Substitutions in an antibody Fv against a bacterial acyl-CoA dehydrogenase

The target is a bacterial acyl-CoA dehydrogenase, or possibly one domain of it, with the sequence: MVTADNTPSFTRDIQPLFRESDRESMEFALDLWDYQEVRANAEVILERLSDGTMPCDGEWPEEQIAQFRRWVEAGMPA

The starting Fv, numbered sequentially along each chain, is: VH: EVHLLESGGNLVQPGGSLRLSCAASGFTDLFAILSWVRQAPGKGLEWVSGVTLLNGRIDYADAVKGRFTITRDNSKNTLYLQMNSLRAEDTAIYYCAKFALSFGRKYFDSWGQGTLVTVSS VL: DIQMTQSPSSLSASVGDRVTITCQASQDVRYFLAWYQQKPGKAPELRIYDASNLHTGVPSRFSGSGSGTDFTFTISSLQPEDIATYYCQQARSLPLTFGPGTKVDIK

Co-folded model of the target and the binder:
């Protein structure tokens, strides 16, 4: 079921952007597949994605960074 | 650029106490574990303790649990190591080191110069 | 806690020789394994991360391989500036642990 039409959601649109290897490399700090933890840290995550220093092994395409930003600006729906 | 500067190393008798400081600057990134790593003369590296900056989690190596306490002054970006009940085997250079936690990165990316702690009677 | 071992504890080799150092973890660390070079009086410097990825600026003669519990660090053609002690370090779980080091000298 589509929630609020084209509104980004964490489960559908954001969580899949994080690879299992991303989740594992960050596990000491947060679970990138957990909605509450990602929402609580969304601005810090976005800053690092936009910073050009992350990820070091394959930068996110601009489209993916923009999708994360849209989710944050939309109020971070589940 | 990251700068880590340790201070407080000294000569102390067994059973004594000492507090080390690490002044940290040059990074805004909370995806890190700010750590103490020590190296006894002629010996290898040993991780002692760290604070995960994002969530405040503190961890210790078994050899120092109950004797050492790591703390952080968030307002000054300064890491402390309170060392109590010191033993001869605690003699080492103590490095402040930043362990990076980024997508696909898990390694120490910055080190201080170290501060020497000597525990001797 | 995850214990790390290294072999050999020391070695001497000639310039141009291939040097191989092994590292074993007491538990599965996946690929979360880094290699550091340390010269006397200096802090360690990263050479390899995630078992096999060369850190930026590190010469291509350095390489790493392995996963799980068994890892290998190789210098394909030893140079005089590679005299150092090399440490592996697992990053799978806390506490972080280092191998005991391998001292590499030139004959």
């Amino acid at each position: 079921m589509v929630t609020a039409d084209n509104t980004p959601s964490f489960t559908r649109d954001i969580q899949p952007l994080f690879r299992e290897s991303d989740r594992e490399s960050m596990e000491f700090a947060l679970d990138l597949w957990d909605y509450q933890e990602v929402r609580a840290n969304a601005e810090v995550i976005l800053e690092r994605l936009s910073d050009g220093t992350m990820p070091c092994d394959g930068e996110w395409p601009e489209e993916q960074i923009a999708q994360f930003r849209r989710w944050v600006e939309a109020g971070m729906p589940a | 650029e990251v700068h880590l500067l340790e201070s407080g190393g000294n000569l102390v008798q067994p059973g004594g106490s000492l507090r080390l400081s690490c002044a940290a600057s040059g990074f805004t990134d909370l995806f890190a574990i700010l750590s103490w790593v020590r190296q006894a003369p002629g010996k290898g590296l040993e991780w002692v303790s760290g604070v995960t900056l994002l969530n405040g989690r503190i961890d210790y190596a078994d050899a120092v649990k109950g004797r050492f306490t790591i703390t952080r002054d968030n307002s000054k970006n300064t890491l402390y190591l309170q060392m109590n009940s010191l033993r001869a085997e605690d003699t080492a250079i103590y490095y402040c080191a930043k362990f990076a936690l980024s997508f696909g990165r898990k390694y120490f990316d910055s080190w201080g110069q170290g501060t020497l702690v000597t525990v001797s009677s | 806690d995850i214990q790390m071992t290294q072999s050999p504890s020391s070695l001497s080799a000639s310039v141009g020789d291939r040097v191989t150092i092994t590292c074993q973890a007491s538990q599965d660390v996946r690929y979360f394994l880094a290699w550091y070079q340390q010269k006397p009086g200096k802090a360690p410097e990263l050479r390899i991360y995630d078992a096999s990825n060369l850190h930026t600026g590190v010469p291509s003669r350095f390489s790493g391989s392995g996963s799980g519990t068994d890892f290998t660090f190789t210098i394909s053609s030893l140079q005089p500036e590679d005299i150092a002690t090399y440490y592996c370090q697992q990053a799978r779980s806390l506490p972080l642990t280092f191998g005991p080091g391998t001292k590499v000298d030139i004959k």

All structures and binding outcomes described here are predicted by computation, and none comes from an experiment.

Round 1. H:R105M, in CDR-H3, leaves predicted binding essentially unchanged (H: and L: mark the antibody's heavy and light chains, and target residues have no prefix). The arginine lies against C56 and hydrogen bonds to the T53 backbone, but its positive charge sits close to that of R48. Methionine keeps the C56 contact while shedding both the hydrogen bond and the like-charge pairing, and L:L96 comes into contact with F28. The gains and losses may simply cancel. The starting design remains the baseline.

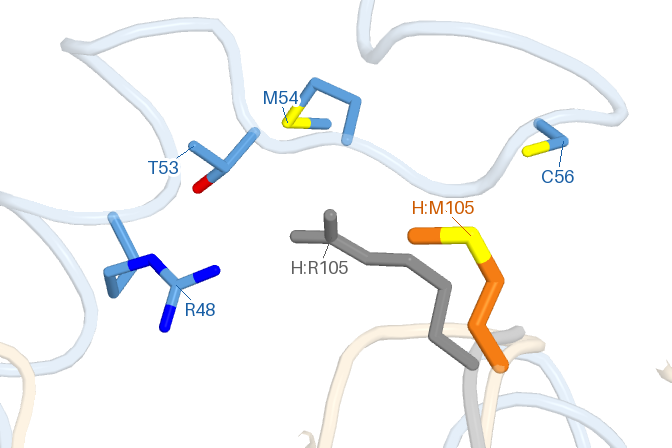
H:R105M near target residues R48, T53, M54 and C56, with the old side chain in gray, the new one in orange and the target in blue. In every panel, a dashed line is a polar contact in that particular model; some don't hold up in repeat predictions, and the text doesn't count them.

Round 2. With H:F99H and L:L94F together, the Fv is far less likely to bind, by the model. In the baseline, H:F99 of CDR-H3 and L:L94 of CDR-L3 both rest against the ring of F28. The variant cannot be placed reliably on the target, so its contacts are unknown. A more polar histidine and a bulkier phenylalanine could each disturb the hydrophobic surroundings of F28, but their effects cannot be separated. Neither is kept.

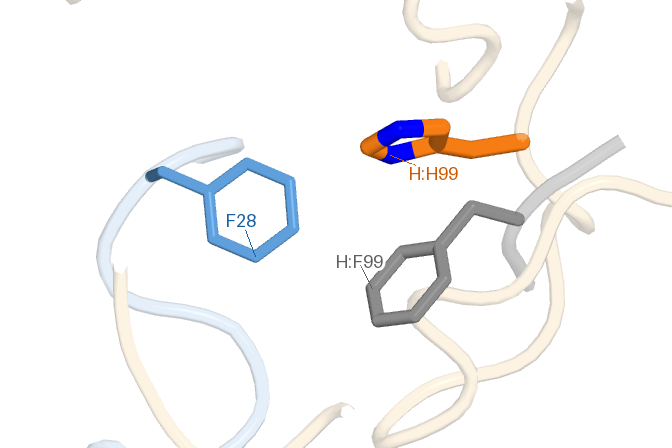
H:F99H beside target residue F28.

Round 3. H:F103R is expected to reduce affinity. This CDR-H3 phenylalanine sits in a largely hydrophobic pocket formed by F18, D22, M26, L32, M54 and P55. Arginine retains only D22 and P55, forming a salt bridge with D22 while approaching the positive charge of R19. The new ion pair apparently fails to repay the lost nonpolar burial, and the phenylalanine stays.

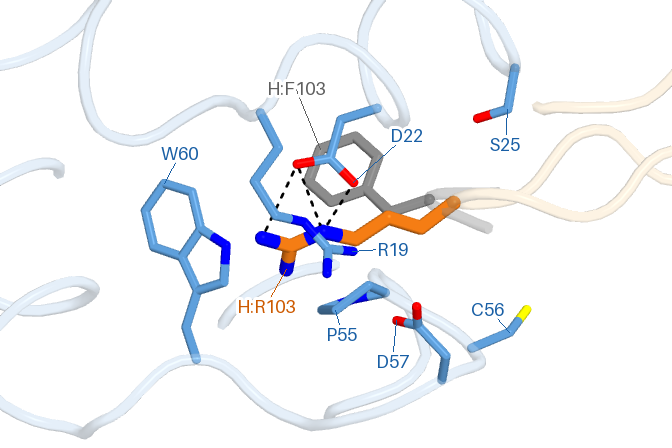
H:F103R among target residues including R19, D22, P55 and W60.

Round 4. The calculation strongly disfavors the combination of H:F31D and H:L54N. H:F31, in CDR-H1, covers M26, V44, I45, R48 and M54, while H:L54, in CDR-H2, meets A29, L30 and N41. No dependable binding arrangement emerges for the variant. Both substitutions put polar groups where the baseline faces mostly nonpolar surface, which probably carries a desolvation cost, although the share of each is unknown. The pair is discarded.

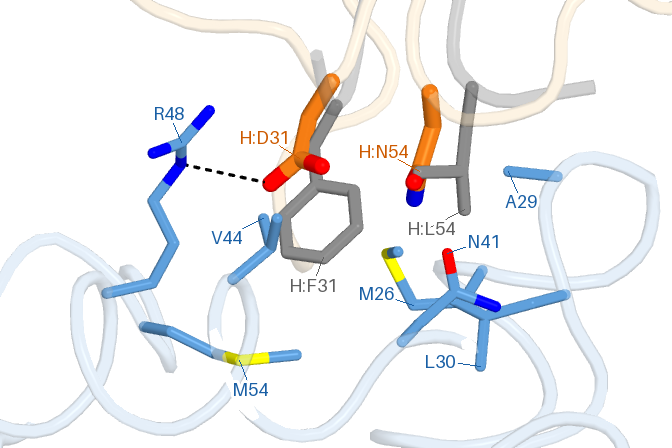
H:F31D and H:L54N with target residues M26, A29, L30, N41, V44, R48 and M54.

Round 5. The modelled interaction gets weaker with H:F31Y. Tyrosine still touches M26 and V44 and adds L30, but it gives up the phenylalanine's contacts with I45, R48 and M54. The side chains differ only by a hydroxyl, which suggests that accommodating this polar group shifts the ring off part of its hydrophobic patch. The baseline keeps H:F31.

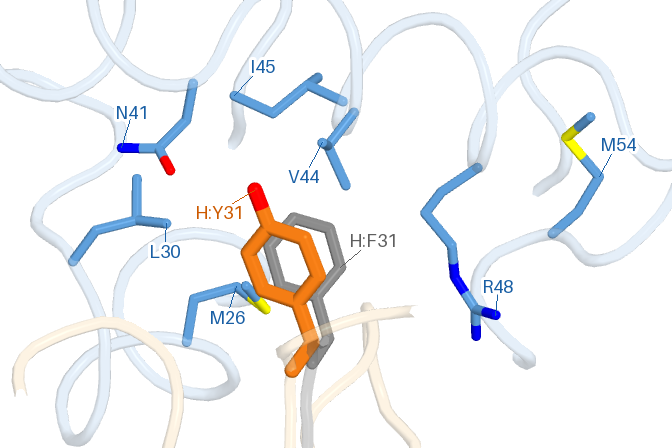
H:F31Y with target residues including M26, L30, V44, I45, R48 and M54.

Round 6. The CDR-H2 variant H:T52S is predicted to bind worse. Threonine fits against A29, whereas serine only grazes F28 and A29. Nearby, H:L101 gains contact with A29 and L:L96 with F28, while H:D29 loses its packing against R48 and L:Y49 leaves C56. The threonine methyl group plausibly fills a small space beside A29 that these adjustments do not make up for. Threonine is retained.

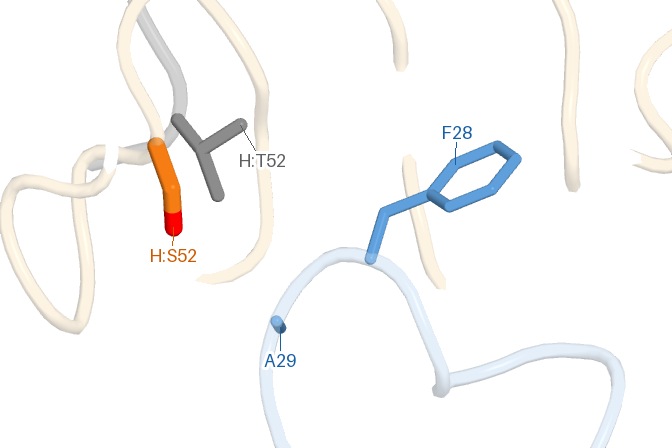
H:T52S next to target residues F28 and A29.

Round 7. L:Y31K, in CDR-L1, is neither favored nor disfavored by the calculation. The tyrosine makes only glancing contact with S21 and E24, and lysine finds no lasting partner, even with the acidic E24 nearby. This position seems too peripheral for the exchange to matter, and the baseline is unchanged.

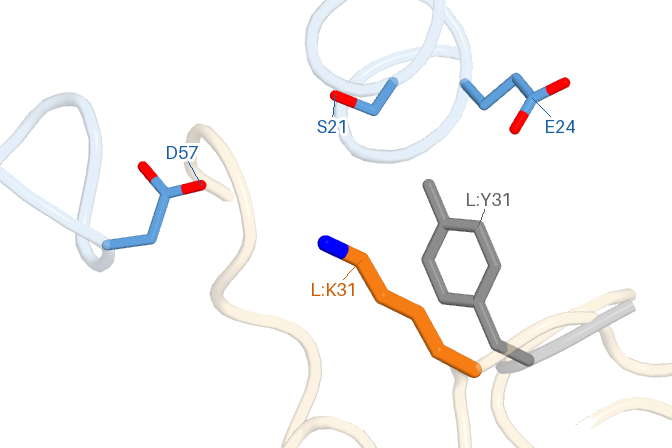
L:Y31K with target residues S21, E24 and D57.

Round 8. Combining H:F31I with H:F103W makes the Fv less likely to bind, by the model. Isoleucine holds M26, V44 and M54 but no longer reaches I45 or R48. Tryptophan preserves the pocket contacts of H:F103 and adds a hydrogen bond to D22 and a main-chain hydrogen bond with C56. Reduced coverage by isoleucine or a strained fit of the larger indole could outweigh these additions, but neither substitution is tested alone. Both are dropped.

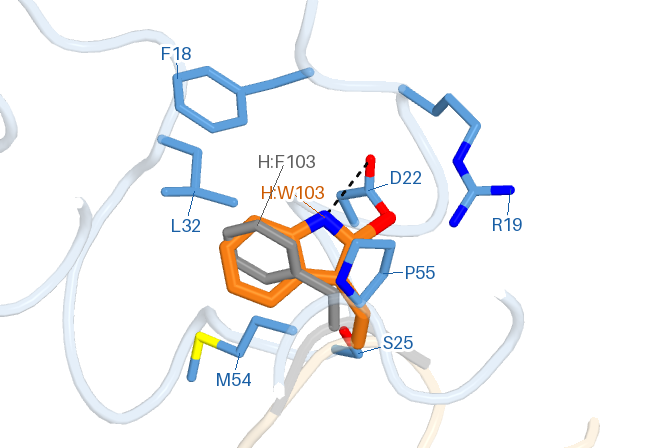
H:F103W among target residues including F18, D22, L32, M54 and P55.

Round 9. H:F103Y together with L:L96V is expected to lower affinity. Tyrosine keeps most of the pocket but exchanges F18 for C56. Elsewhere, the H:S102 backbone loses its hydrogen bond to S25, L:F32 also parts from S25, and H:F31 leaves I45. At L:96, in CDR-L3, leucine and valine alike only brush F28. The contacts hint that a hydroxyl sits poorly in the hydrophobic pocket, though a contribution from valine cannot be excluded. The baseline stands.

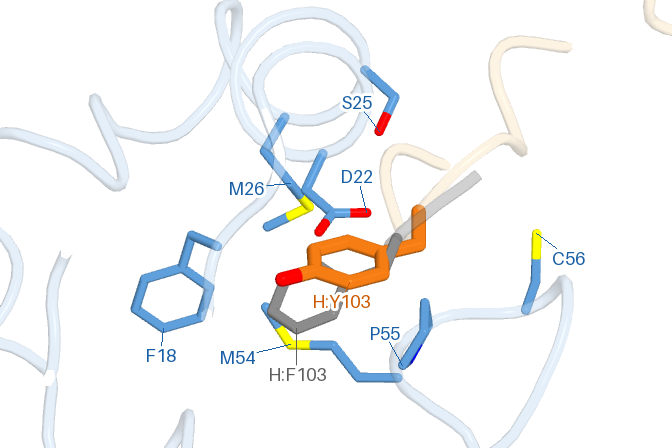
H:F103Y with target residues including F18, D22, M26, M54 and C56.

Round 10. H:F31Y and H:G104P together make the modelled interaction much weaker. The tyrosine again loses I45. Proline, in CDR-H3, keeps the glycine's backbone hydrogen bond to S25 and touches D57, but the neighboring bond from H:S102 to S25 disappears, as does the salt bridge between H:D29 and R48. Because H:F31Y alone costs less in round 5, proline probably adds to the damage, perhaps by restricting the shape of the loop. Neither substitution is carried forward.

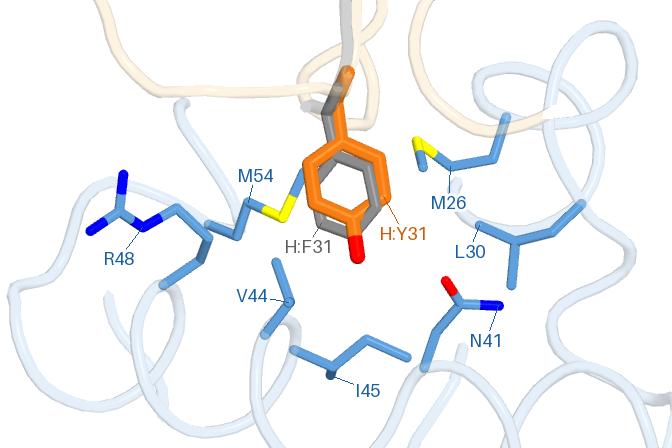
H:F31Y near target residues including M26, V44, I45, R48 and M54.

Round 11. H:S102V, in CDR-H3, is predicted to bind about as well as the baseline. The hydrogen bond to S25 comes from the main chain and survives the exchange. Valine adds contact with C56, while L:Y49 loses its own contact there and H:K106 loses a hydrogen bond to the E24 backbone. The result looks like an even trade, and serine remains in the baseline.

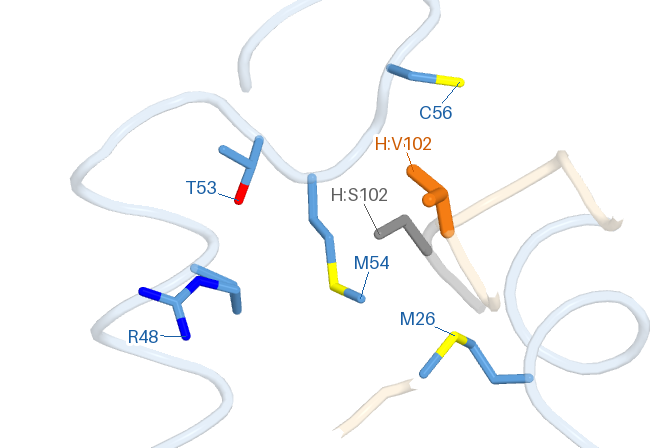
H:S102V with target residues M26, R48, T53, M54 and C56.

Round 12. H:R105A is expected to enhance affinity. Alanine only skims S25 and C56, so it forgoes the arginine's packing against C56 and its hydrogen bond to T53, but it also removes the positive charge beside R48. Charge relief alone is an incomplete explanation, since methionine provides it too without benefit in round 1. A short side chain may additionally give CDR-H3 room to settle against the target, although the contacts do not establish this. The H:R105A variant becomes the baseline.

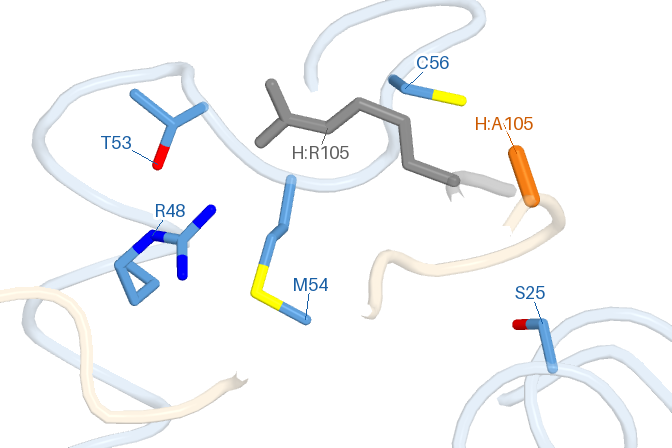
H:R105A with target residues S25, R48, T53, M54 and C56.

Round 13. On the new baseline, H:G104D is disfavored by the calculation. The glycine's backbone hydrogen bond to S25 is lost, as is that of H:S102, although H:F103 forms one instead. Aspartate lies against C56 and D57 and hydrogen bonds to their backbone, which brings its carboxylate close to that of D57. Repulsion and a rearranged loop probably outweigh the added contacts. Glycine is kept.

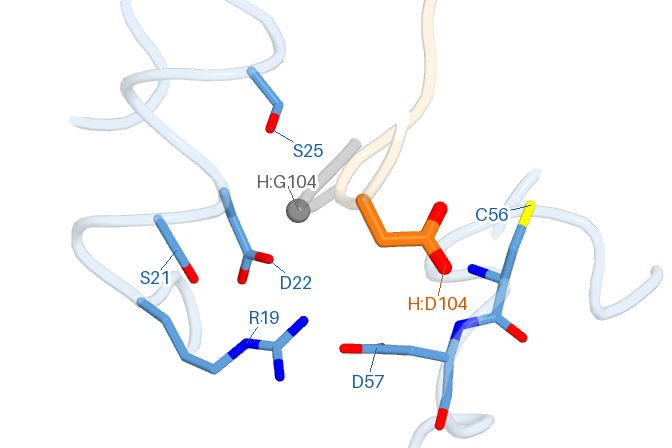
H:G104D among target residues including D22, S25, C56 and D57.

Round 14. With H:S102Y and L:R92L, the Fv is predicted to bind better. In the current baseline, H:S102 touches C56 and hydrogen bonds to its backbone. Tyrosine instead lies against R48, M54 and P55 while preserving the main-chain bond to S25. In CDR-L3, leucine gives up the arginine's salt bridge with E27 and only just reaches F28. Meanwhile, H:F31 trades M54 for L30 and gains a backbone hydrogen bond to R48, and H:N55 bonds to the F28 backbone. Broader aromatic packing is a plausible source of the gain, but neither substitution is isolated. Both enter the baseline.

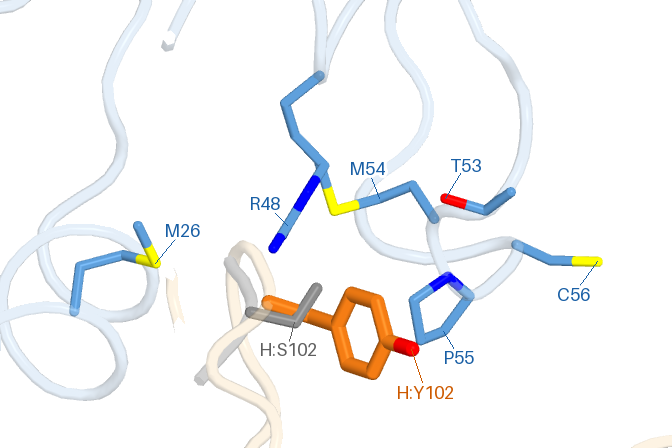
H:S102Y with target residues including R48, M54, P55 and C56.

Round 15. H:G104N weakens the modelled interaction. The glycine backbone now hydrogen bonds to both D22 and S25. Asparagine preserves these bonds, touches R19 and S21, and adds hydrogen bonds to S21 and D57, so the contacts do not explain the decline. One possibility is that the loop needs a backbone geometry that glycine adopts most easily. The substitution is not kept.

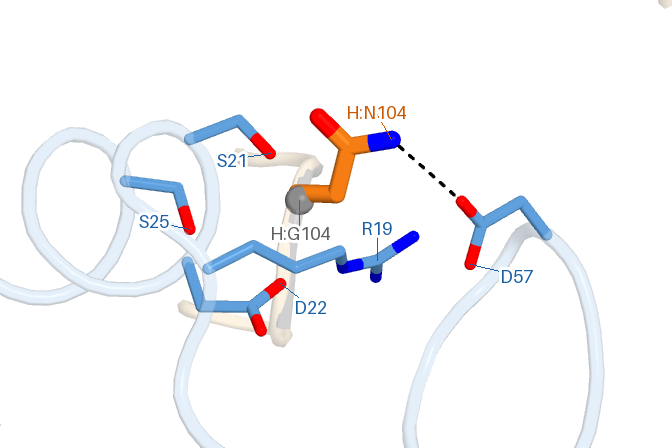
H:G104N with target residues R19, S21, D22, S25 and D57.

Round 16. A large loss of affinity is expected from H:G104Y. Tyrosine lies against R19, D57 and G58, and the glycine's backbone bonds to D22 and S25 are gone. H:Y102 loses M54 and its own bond to S25, which passes to H:F103, and H:N55 loses its bond to F28. The bulky ring appears to displace the loop, disturbing contacts well beyond its own position. The baseline retains glycine.

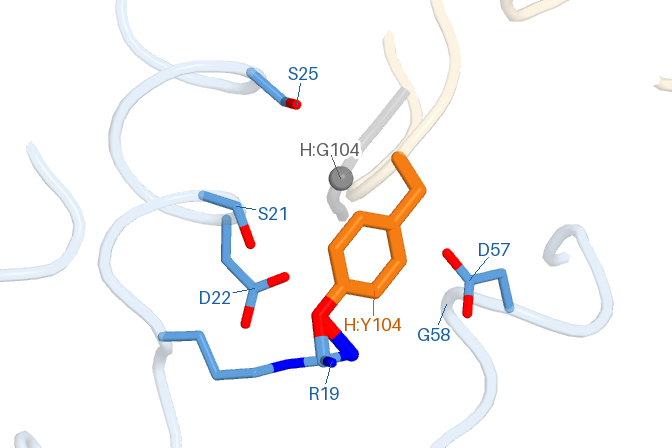
H:G104Y among target residues including R19, S25, D57 and G58.

Round 17. By the model, H:G104M makes binding less likely. Methionine reaches R19, S21 and D57 and keeps the backbone bond to S25, but loses the one to D22. Acidic, polar, aromatic and flexible nonpolar replacements have now each fallen below their baseline despite making new contacts. This suggests that the absence of a side chain is what suits the position, and glycine again stays.

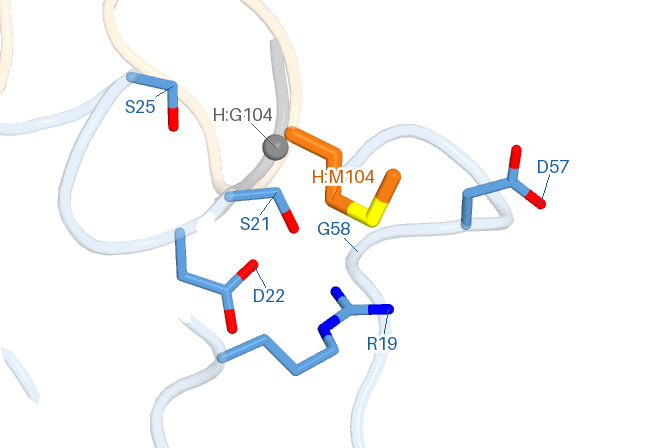
H:G104M with target residues including R19, S21, D22, S25 and D57.

Round 18. The variant carrying H:D29Q and H:F103R is predicted to bind far worse. In the baseline, H:D29 of CDR-H1 forms a salt bridge with R48, and H:F103 is enclosed by F18, D22, M26, L32, L49, M54 and W60. The variant's placement is too uncertain for contacts to be assigned. Arginine at H:103 is already unfavorable in round 3, and removing the charge opposite R48 may compound the loss. The baseline has changed since then, however, so the extra cost cannot be assigned to glutamine. Both are rejected.

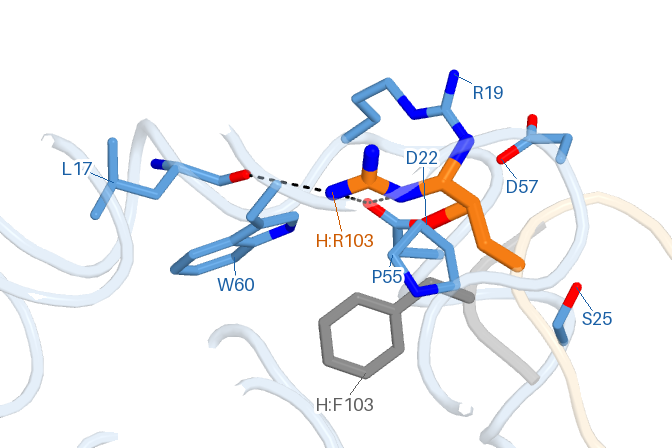
H:F103R near target residues including R19, D22, P55, D57 and W60.

The best design is the baseline established in round 14, carrying H:S102Y, H:R105A and L:R92L. It is predicted to bind far better than the starting Fv, and its interface is modelled with confidence. Its sequence is: VH: EVHLLESGGNLVQPGGSLRLSCAASGFTDLFAILSWVRQAPGKGLEWVSGVTLLNGRIDYADAVKGRFTITRDNSKNTLYLQMNSLRAEDTAIYYCAKFALYFGAKYFDSWGQGTLVTVSS VL: DIQMTQSPSSLSASVGDRVTITCQASQDVRYFLAWYQQKPGKAPELRIYDASNLHTGVPSRFSGSGSGTDFTFTISSLQPEDIATYYCQQALSLPLTFGPGTKVDIK

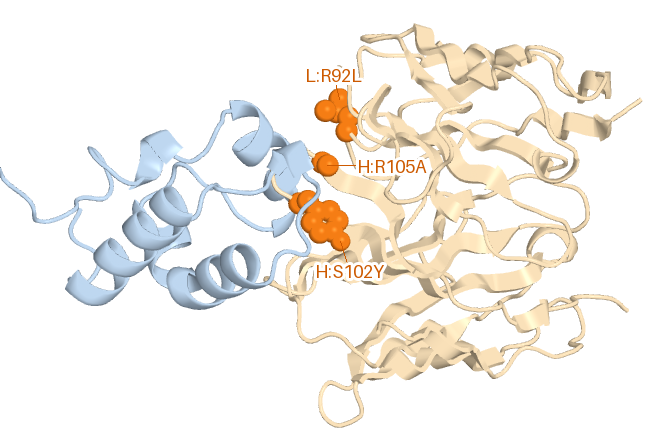
The final complex, with the target in pale blue, the Fv in pale orange and the side chains of H:S102Y, H:R105A and L:R92L as orange spheres.

Overall, the predictions favor a binder that covers this target's hydrophobic surfaces with closely fitting nonpolar side chains. Phenylalanine is preferred both at H:103, in the pocket lined by F18, M26, L32 and M54, and at H:31, against M26, V44, I45 and R48. Every variant that alters either is disfavored, even with another aromatic residue, although most carry a second substitution. Around F28 and A29, the favored design keeps H:I33, H:L54, H:F99, H:L101 and L:L94, with threonine preferred to serine at H:52. It also retains salt bridges from H:D29 to R48 and from L:R30 to E24.

In CDR-H3, the predictions favor glycine at H:104, whose backbone bonds to D22 and S25, and the small alanine at H:105 over arginine or methionine. Tyrosine at H:102, lying across R48, M54 and P55, is favored in combination with leucine at L:92. The calculations argue against placing charged or polar groups on the hydrophobic patches and against adding a side chain at H:104, even where the change brings a new hydrogen bond or salt bridge.